# Mutating an antibody Fv against a Leptospira anti-sigma factor antagonist

The target was an anti-sigma factor antagonist from Leptospira, possibly a single domain of it: MLIRSEIRENHIVLTVLEDILMDNSRDFHSEFEESMKTGNPEIISFFLGKVKFIDSSGIGIIIKVRNQVREKNGIVNIFGLNKSLNSVFRLSGLDKIVNLYTSEEFLSKYPIFQEFVDQNSK

The starting Fv, numbered sequentially along its heavy (H:) and light (L:) chains, was: VH: EVQLVQSGAEVKKPGASVKVSCKASGYTPGFYEDHWVRQAPGQGLEWIGGINLVLGLTYYRRKFQGRVTMTADTSTSTVYMELSSLRSEDTAVYYCARTVIPFLSPGQITTYWGQGTLVTVSS VL: DVQVTQSPSSLSASVGDRVTITCRSSQSIRGLSGRSYFSWYLHKPGKAPQLLIYDDSDRASGVPDRFSGSGSGTDFTLTISSLQPEDFATYYCLQEYGYTYTFGQGTKVEIK

Every structure and every effect on binding described here was predicted by computation, not measured.

## Contacts of CDR-H2, CDR-L1 and CDR-L2

The first candidate combined Y to P at position L:37 with D to Y at position L:58. In the starting design, which served as the baseline, L:Y37 hydrogen-bonded to target N86 and lay against R90, while L:D58 formed a salt bridge with target K83. Predicted affinity decreased. The complex could not be modelled reliably, so the new contacts were unknown. Proline lacks the tyrosine's hydroxyl and aromatic surface, and tyrosine lacks the aspartate's charge, so either mutation could have been responsible.

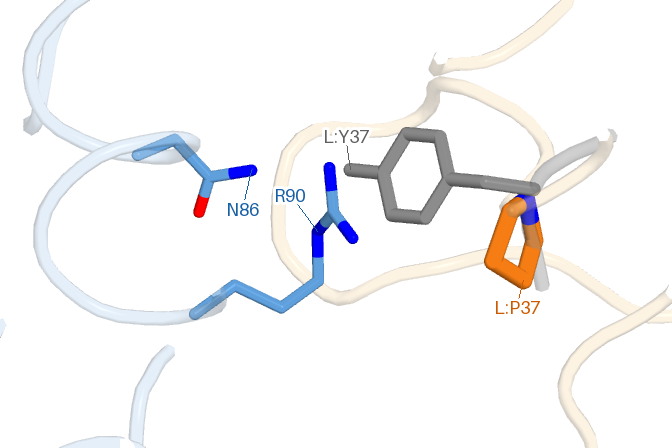
Y to P at position L:37 is overlaid on the baseline pose near target N86 and R90, with the old side chain gray, the new one orange and target residues blue. Only one of the repeated predictions is pictured each time, with dashes for its possible hydrogen bonds; only those that persist from model to model count as bonds in the text.

The second candidate carried N to T at position H:52 and Y to L at position L:37. The asparagine hydrogen-bonded to the backbone of target S92, and the tyrosine met target N86 and R90. The pair was predicted to be deleterious, and no dependable pose emerged. Threonine may have been too short to reach the backbone, and a leucine side chain cannot form hydrogen bonds.

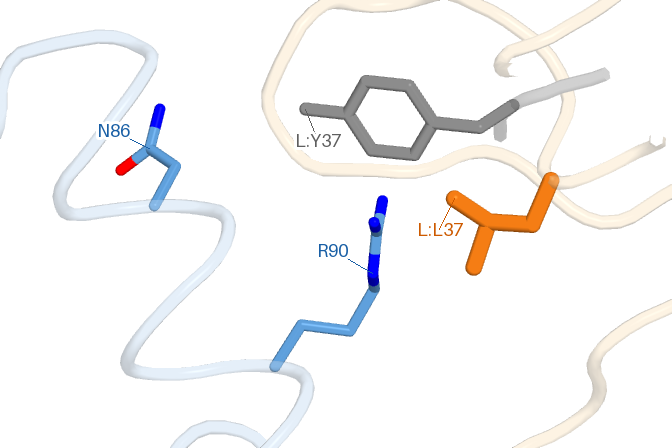
Y to L at position L:37 is shown with target N86 and R90.

In the third candidate, N to S at position H:52 replaced the same partner of target S92, and P to D at position H:106 replaced a CDR-H3 proline resting on target V88. Predicted affinity fell below the baseline, and the binding geometry was uncertain. Serine's short reach was one possible cause; another was the exchange of a rigid, nonpolar ring for a charge beside valine.

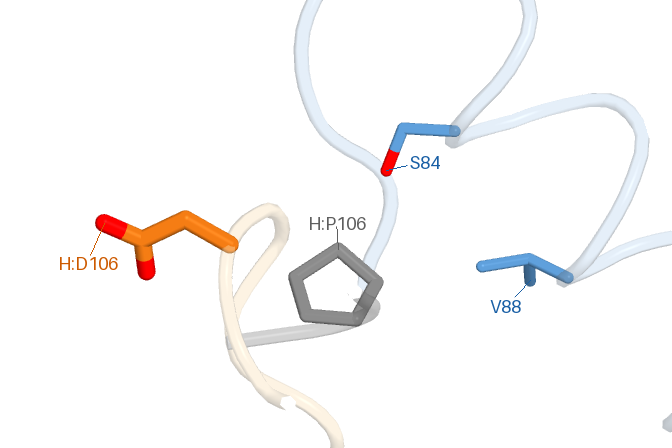
P to D at position H:106 is overlaid on the baseline pose near target S84 and V88.

The fourth candidate paired L to T at position H:55 with D to T at position L:58. H:L55 nestled against target I63, G93 and L94, and L:D58 paired with target K83. These mutations were predicted to be deleterious. No new contacts could be assigned, but threonine plausibly offered too little hydrophobic surface at the first site and lacked the charge suited to the second.

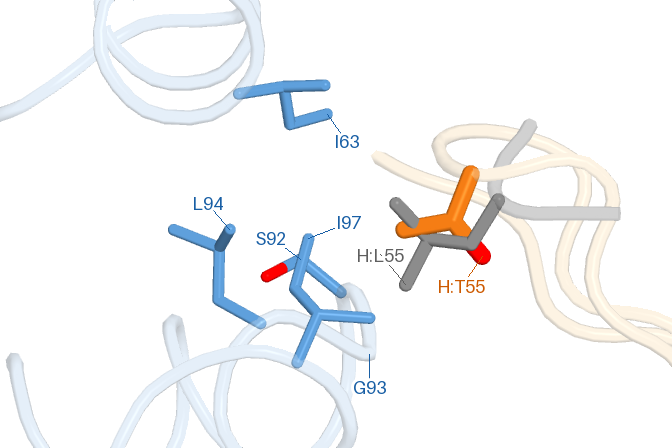
L to T at position H:55 is shown with target I63, G93, L94 and I97.

The fifth candidate joined N to Q at position H:52 with L to T at position H:55, altering the CDR-H2 residues that met the target's S92 backbone and its I63, G93 and L94 patch. Predicted affinity decreased, with no trustworthy model of the complex. Glutamine retains the amide, but its extra methylene may have misplaced that group, adding to any loss of leucine packing.

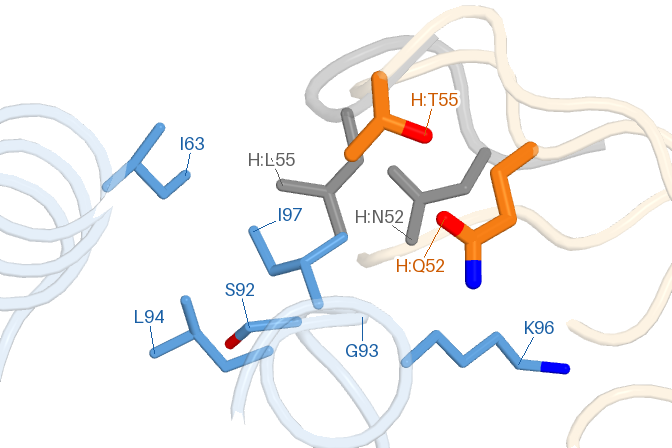
L to T at position H:55 and N to Q at position H:52 appear with target I63, S92, G93 and L94.

The sixth candidate combined N to Q at position H:52 with R to K at position L:35. The asparagine bonded to the target's S92 backbone, and the arginine formed a salt bridge with target E105. The combination was predicted to be deleterious, and the Fv could not be placed with confidence. Both mutations preserved chemical class, which suggested that length or shape mattered at one site at least.

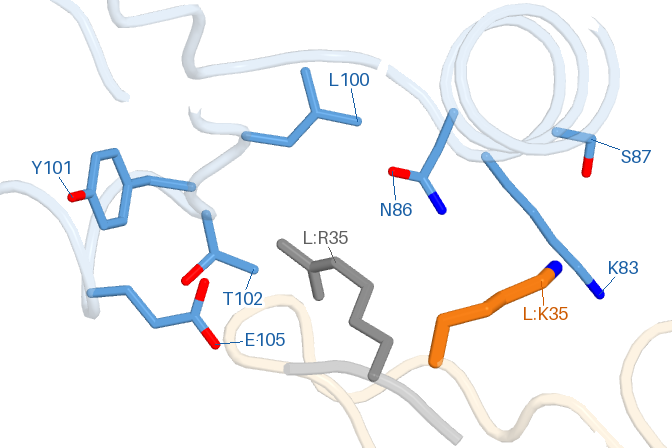
R to K at position L:35 is overlaid on the baseline pose among target residues including N86, T102 and E105.

## The target surface around S56 and V88

The seventh candidate introduced F to N at position H:31 and R to K at position L:30. H:F31 lay against target D55, S56, I59, V88 and S92, whereas L:R30 only grazed target E105. Predicted affinity decreased, and the pose was unresolved. Loss of the broadly packed aromatic ring seemed the likelier cause, although neither mutation was tested alone.

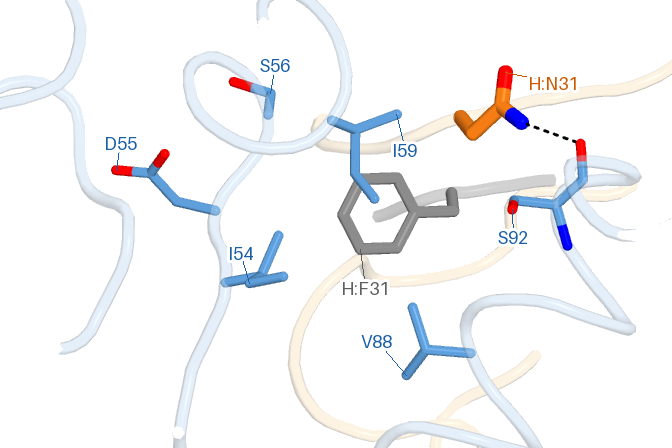
F to N at position H:31 is shown with target D55, S56, I59, V88 and S92.

The eighth candidate had a single mutation, I to Y at position H:101, where isoleucine touched target V88 and L91. It was predicted to be deleterious. Without a reliable structure, one could only infer that the wide, rigid ring fitted poorly against this helix.

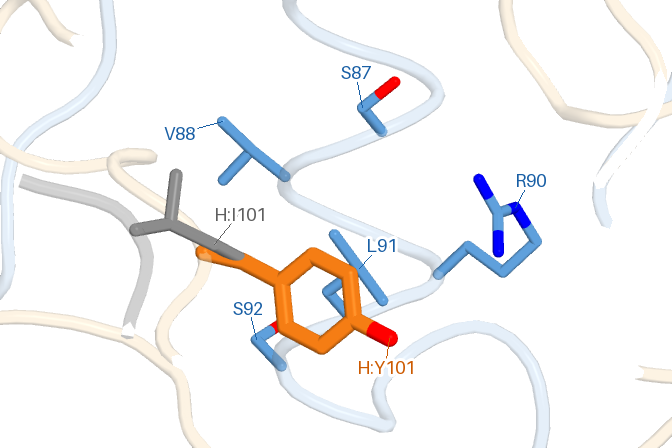
I to Y at position H:101 is overlaid on the baseline pose near target S87, V88 and L91.

The ninth candidate changed F to E at position H:103, where phenylalanine leaned on target S56. Predicted affinity increased, and this candidate became the baseline. The glutamate merely brushed target F53, but its neighbours shifted: H:L104 gained contact with target D55 and V88, and H:P106 with target S87. Meanwhile H:F31 lost target D55 and V88, and H:I101 also lost V88. The glutamate's own contacts did not explain the gain, which may have come from the loop settling differently.

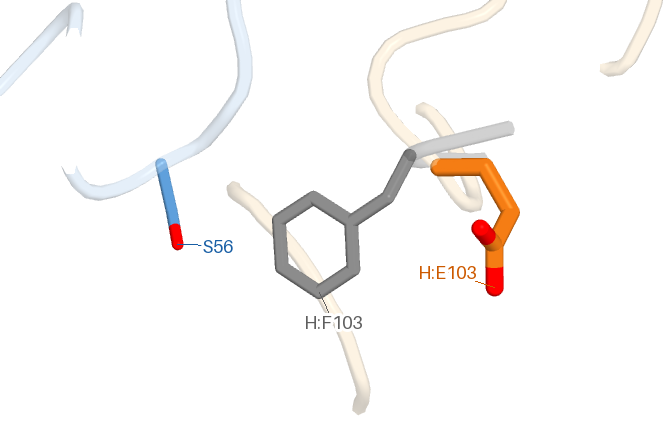
F to E at position H:103 is shown with target S56.

## The light chain and target K83, R90 and K96

With H:E103 retained, the tenth candidate added D to W at position L:55 and D to E at position L:58. L:D55 hydrogen-bonded to target S87 and formed a salt bridge with R90, while L:D58 paired with target K83. Predicted affinity decreased, and no convincing pose was found. Tryptophan probably sacrificed the R90 pairing while adding bulk; the effect of the longer acid at L:58 could not be separated.

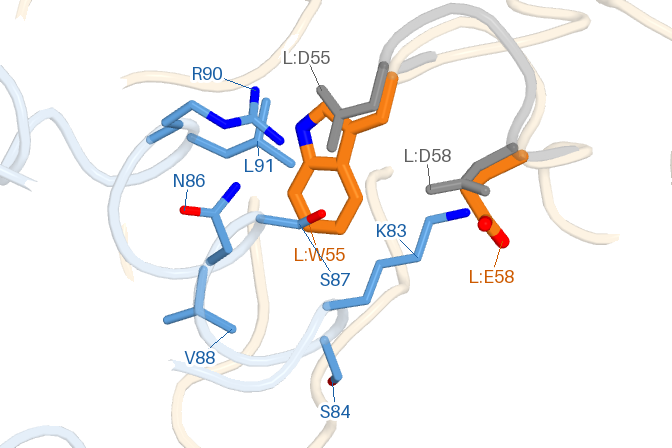
D to W at position L:55 and D to E at position L:58 are overlaid on the baseline pose near target K83, S87 and R90.

The eleventh candidate carried D to R at position L:55 and Y to Q at position L:99. The aspartate engaged target S87 and R90, and the tyrosine lay along target K96. This pair was predicted to be strongly deleterious. Its contacts could not be established, but a positive charge facing R90 would likely have turned attraction into repulsion. Glutamine may also have contributed.

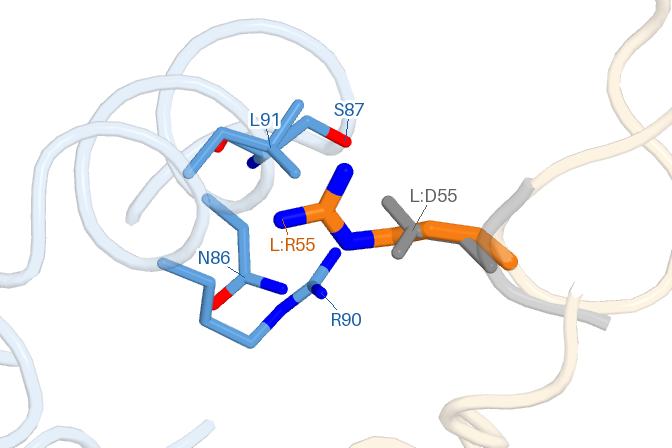
D to R at position L:55 is overlaid on the baseline pose near target N86, S87, R90 and L91.

## Contacts around target L91, K96 and E105

The twelfth candidate combined I to Q at position H:109, which touched target L91, with Y to S at position L:99, which touched target K96. The mutations were predicted to be beneficial, and both joined H:E103 in the baseline. H:Q109 made only glancing contact with target S87, while L:S99 still met K96. Elsewhere, the hydrogen bond from H:N52 moved from the backbone of target S92 to that of L91. H:F31 regained target D55 and V88 but lost S92, and H:L104 left target D55. The polar replacements may have let the interface reseat, though neither could be credited alone.

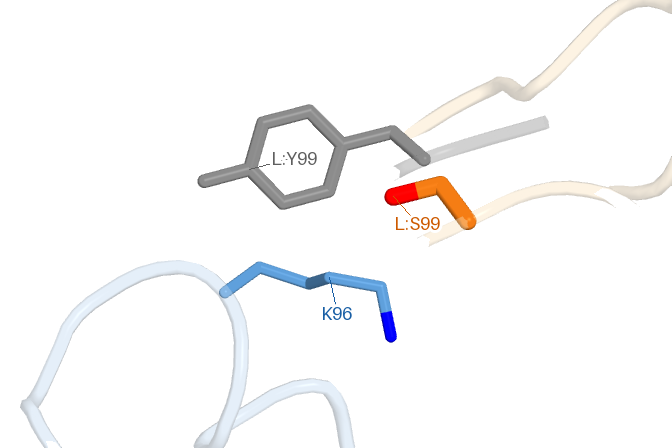
Y to S at position L:99 is shown with target K96.

The thirteenth candidate made R to K at position L:35, the salt-bridge partner of target E105, and S to Y at position L:99, restoring the original residue beside target K96. Predicted affinity decreased sharply, leaving no credible pose. Both candidates containing L:K35 had now fared worse, hinting that arginine's broad guanidinium group suited E105 better. The restored tyrosine might equally have fitted poorly in the adjusted interface.

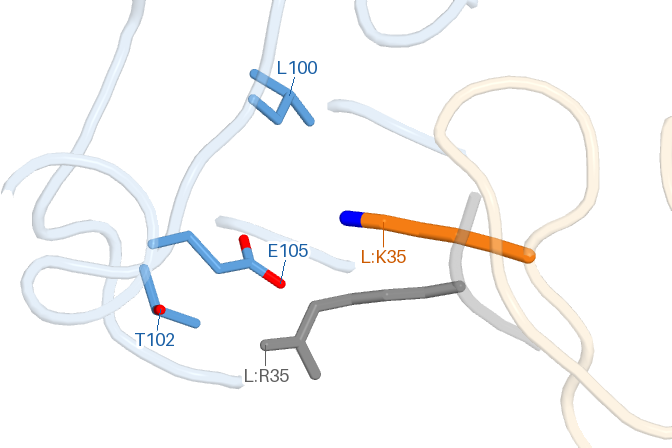
R to K at position L:35 is shown with target L100, T102 and E105.

The fourteenth candidate brought E to S at position H:33 and I to K at position H:101. In the baseline, H:E33 rested on target L91, and H:I101 on target S87, V88 and L91. Predicted affinity increased, and both mutations were kept. H:S33 scarcely reached L91, whereas H:K101 preserved the isoleucine's contacts and extended to target S84, which H:P106 released. Hydrogen bonds appeared from H:N52 to the target's S92 backbone, from H:E103 to target S56 and from H:Q109 to target S87. Lysine's slender, flexible chain may have followed the helix where tyrosine could not, although removing an acid from beside L91 could also have explained the gain.

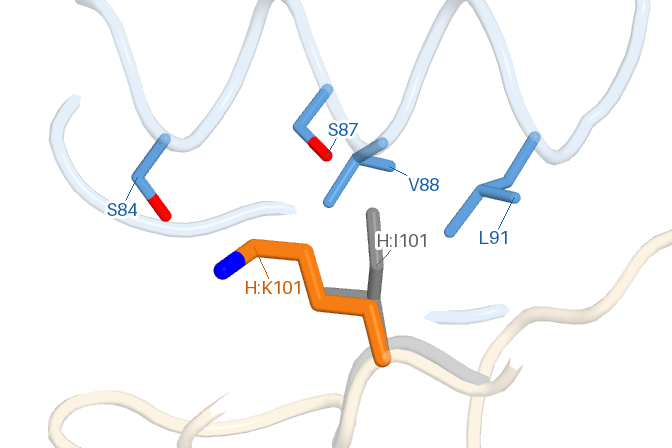
I to K at position H:101 is shown with target S84, S87, V88 and L91.

## The interface as a whole

The fourteenth candidate was the best overall, differing from the start by H:S33, H:K101, H:E103, H:Q109 and L:S99. Its predicted affinity was far higher than that of the starting design, and its interface was modelled with moderate confidence.

Its sequence was: VH: EVQLVQSGAEVKKPGASVKVSCKASGYTPGFYSDHWVRQAPGQGLEWIGGINLVLGLTYYRRKFQGRVTMTADTSTSTVYMELSSLRSEDTAVYYCARTVKPELSPGQQTTYWGQGTLVTVSS VL: DVQVTQSPSSLSASVGDRVTITCRSSQSIRGLSGRSYFSWYLHKPGKAPQLLIYDDSDRASGVPDRFSGSGSGTDFTLTISSLQPEDFATYYCLQEYGSTYTFGQGTKVEIK

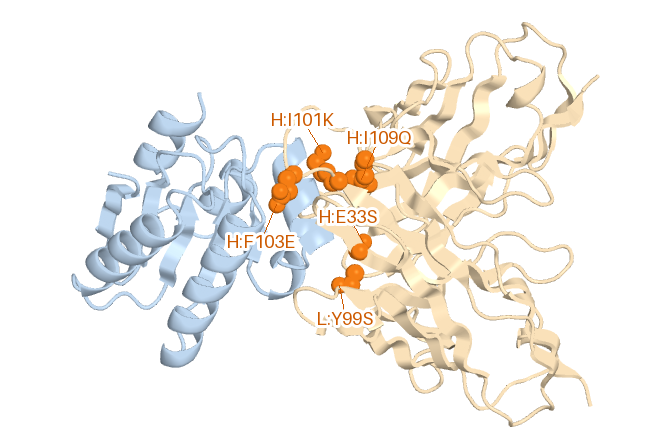
The final complex is shown with the target pale blue, the binder pale orange and side chains that differ from the start as orange spheres.

The predictions favored hydrophobic packing from an aromatic ring at H:31, against target I59 and V88, and from leucine at H:55, against target I63, G93 and I97. They favored asparagine at H:52 for the target's L91 and S92 backbone, and tyrosine at L:37 for target N86 and R90. Acids at L:55 and L:58 complemented target R90 and K83. Arginine appeared preferable at L:35, although its salt bridge was not among the final contacts. All these preferences were inferred from paired mutations. H:L57 and H:Y59 against target K96, and L:E96 against target R90, also formed the interface but were never varied.

In CDR-H3, the predictions favored flexible side chains with polar ends: glutamate at H:103 near target S56, lysine at H:101 along target S84 to L91, and glutamine at H:109 near target S87. Only the glutamate's benefit was isolated; the lysine came with serine at H:33, and the glutamine with serine at L:99. The predictions argued against tyrosine at H:101 and, less directly, against resizing H:N52, replacing L:Y37, placing small polar residues at H:31 or H:55, removing the charge at L:58, or setting a bulky or positive side chain at L:55.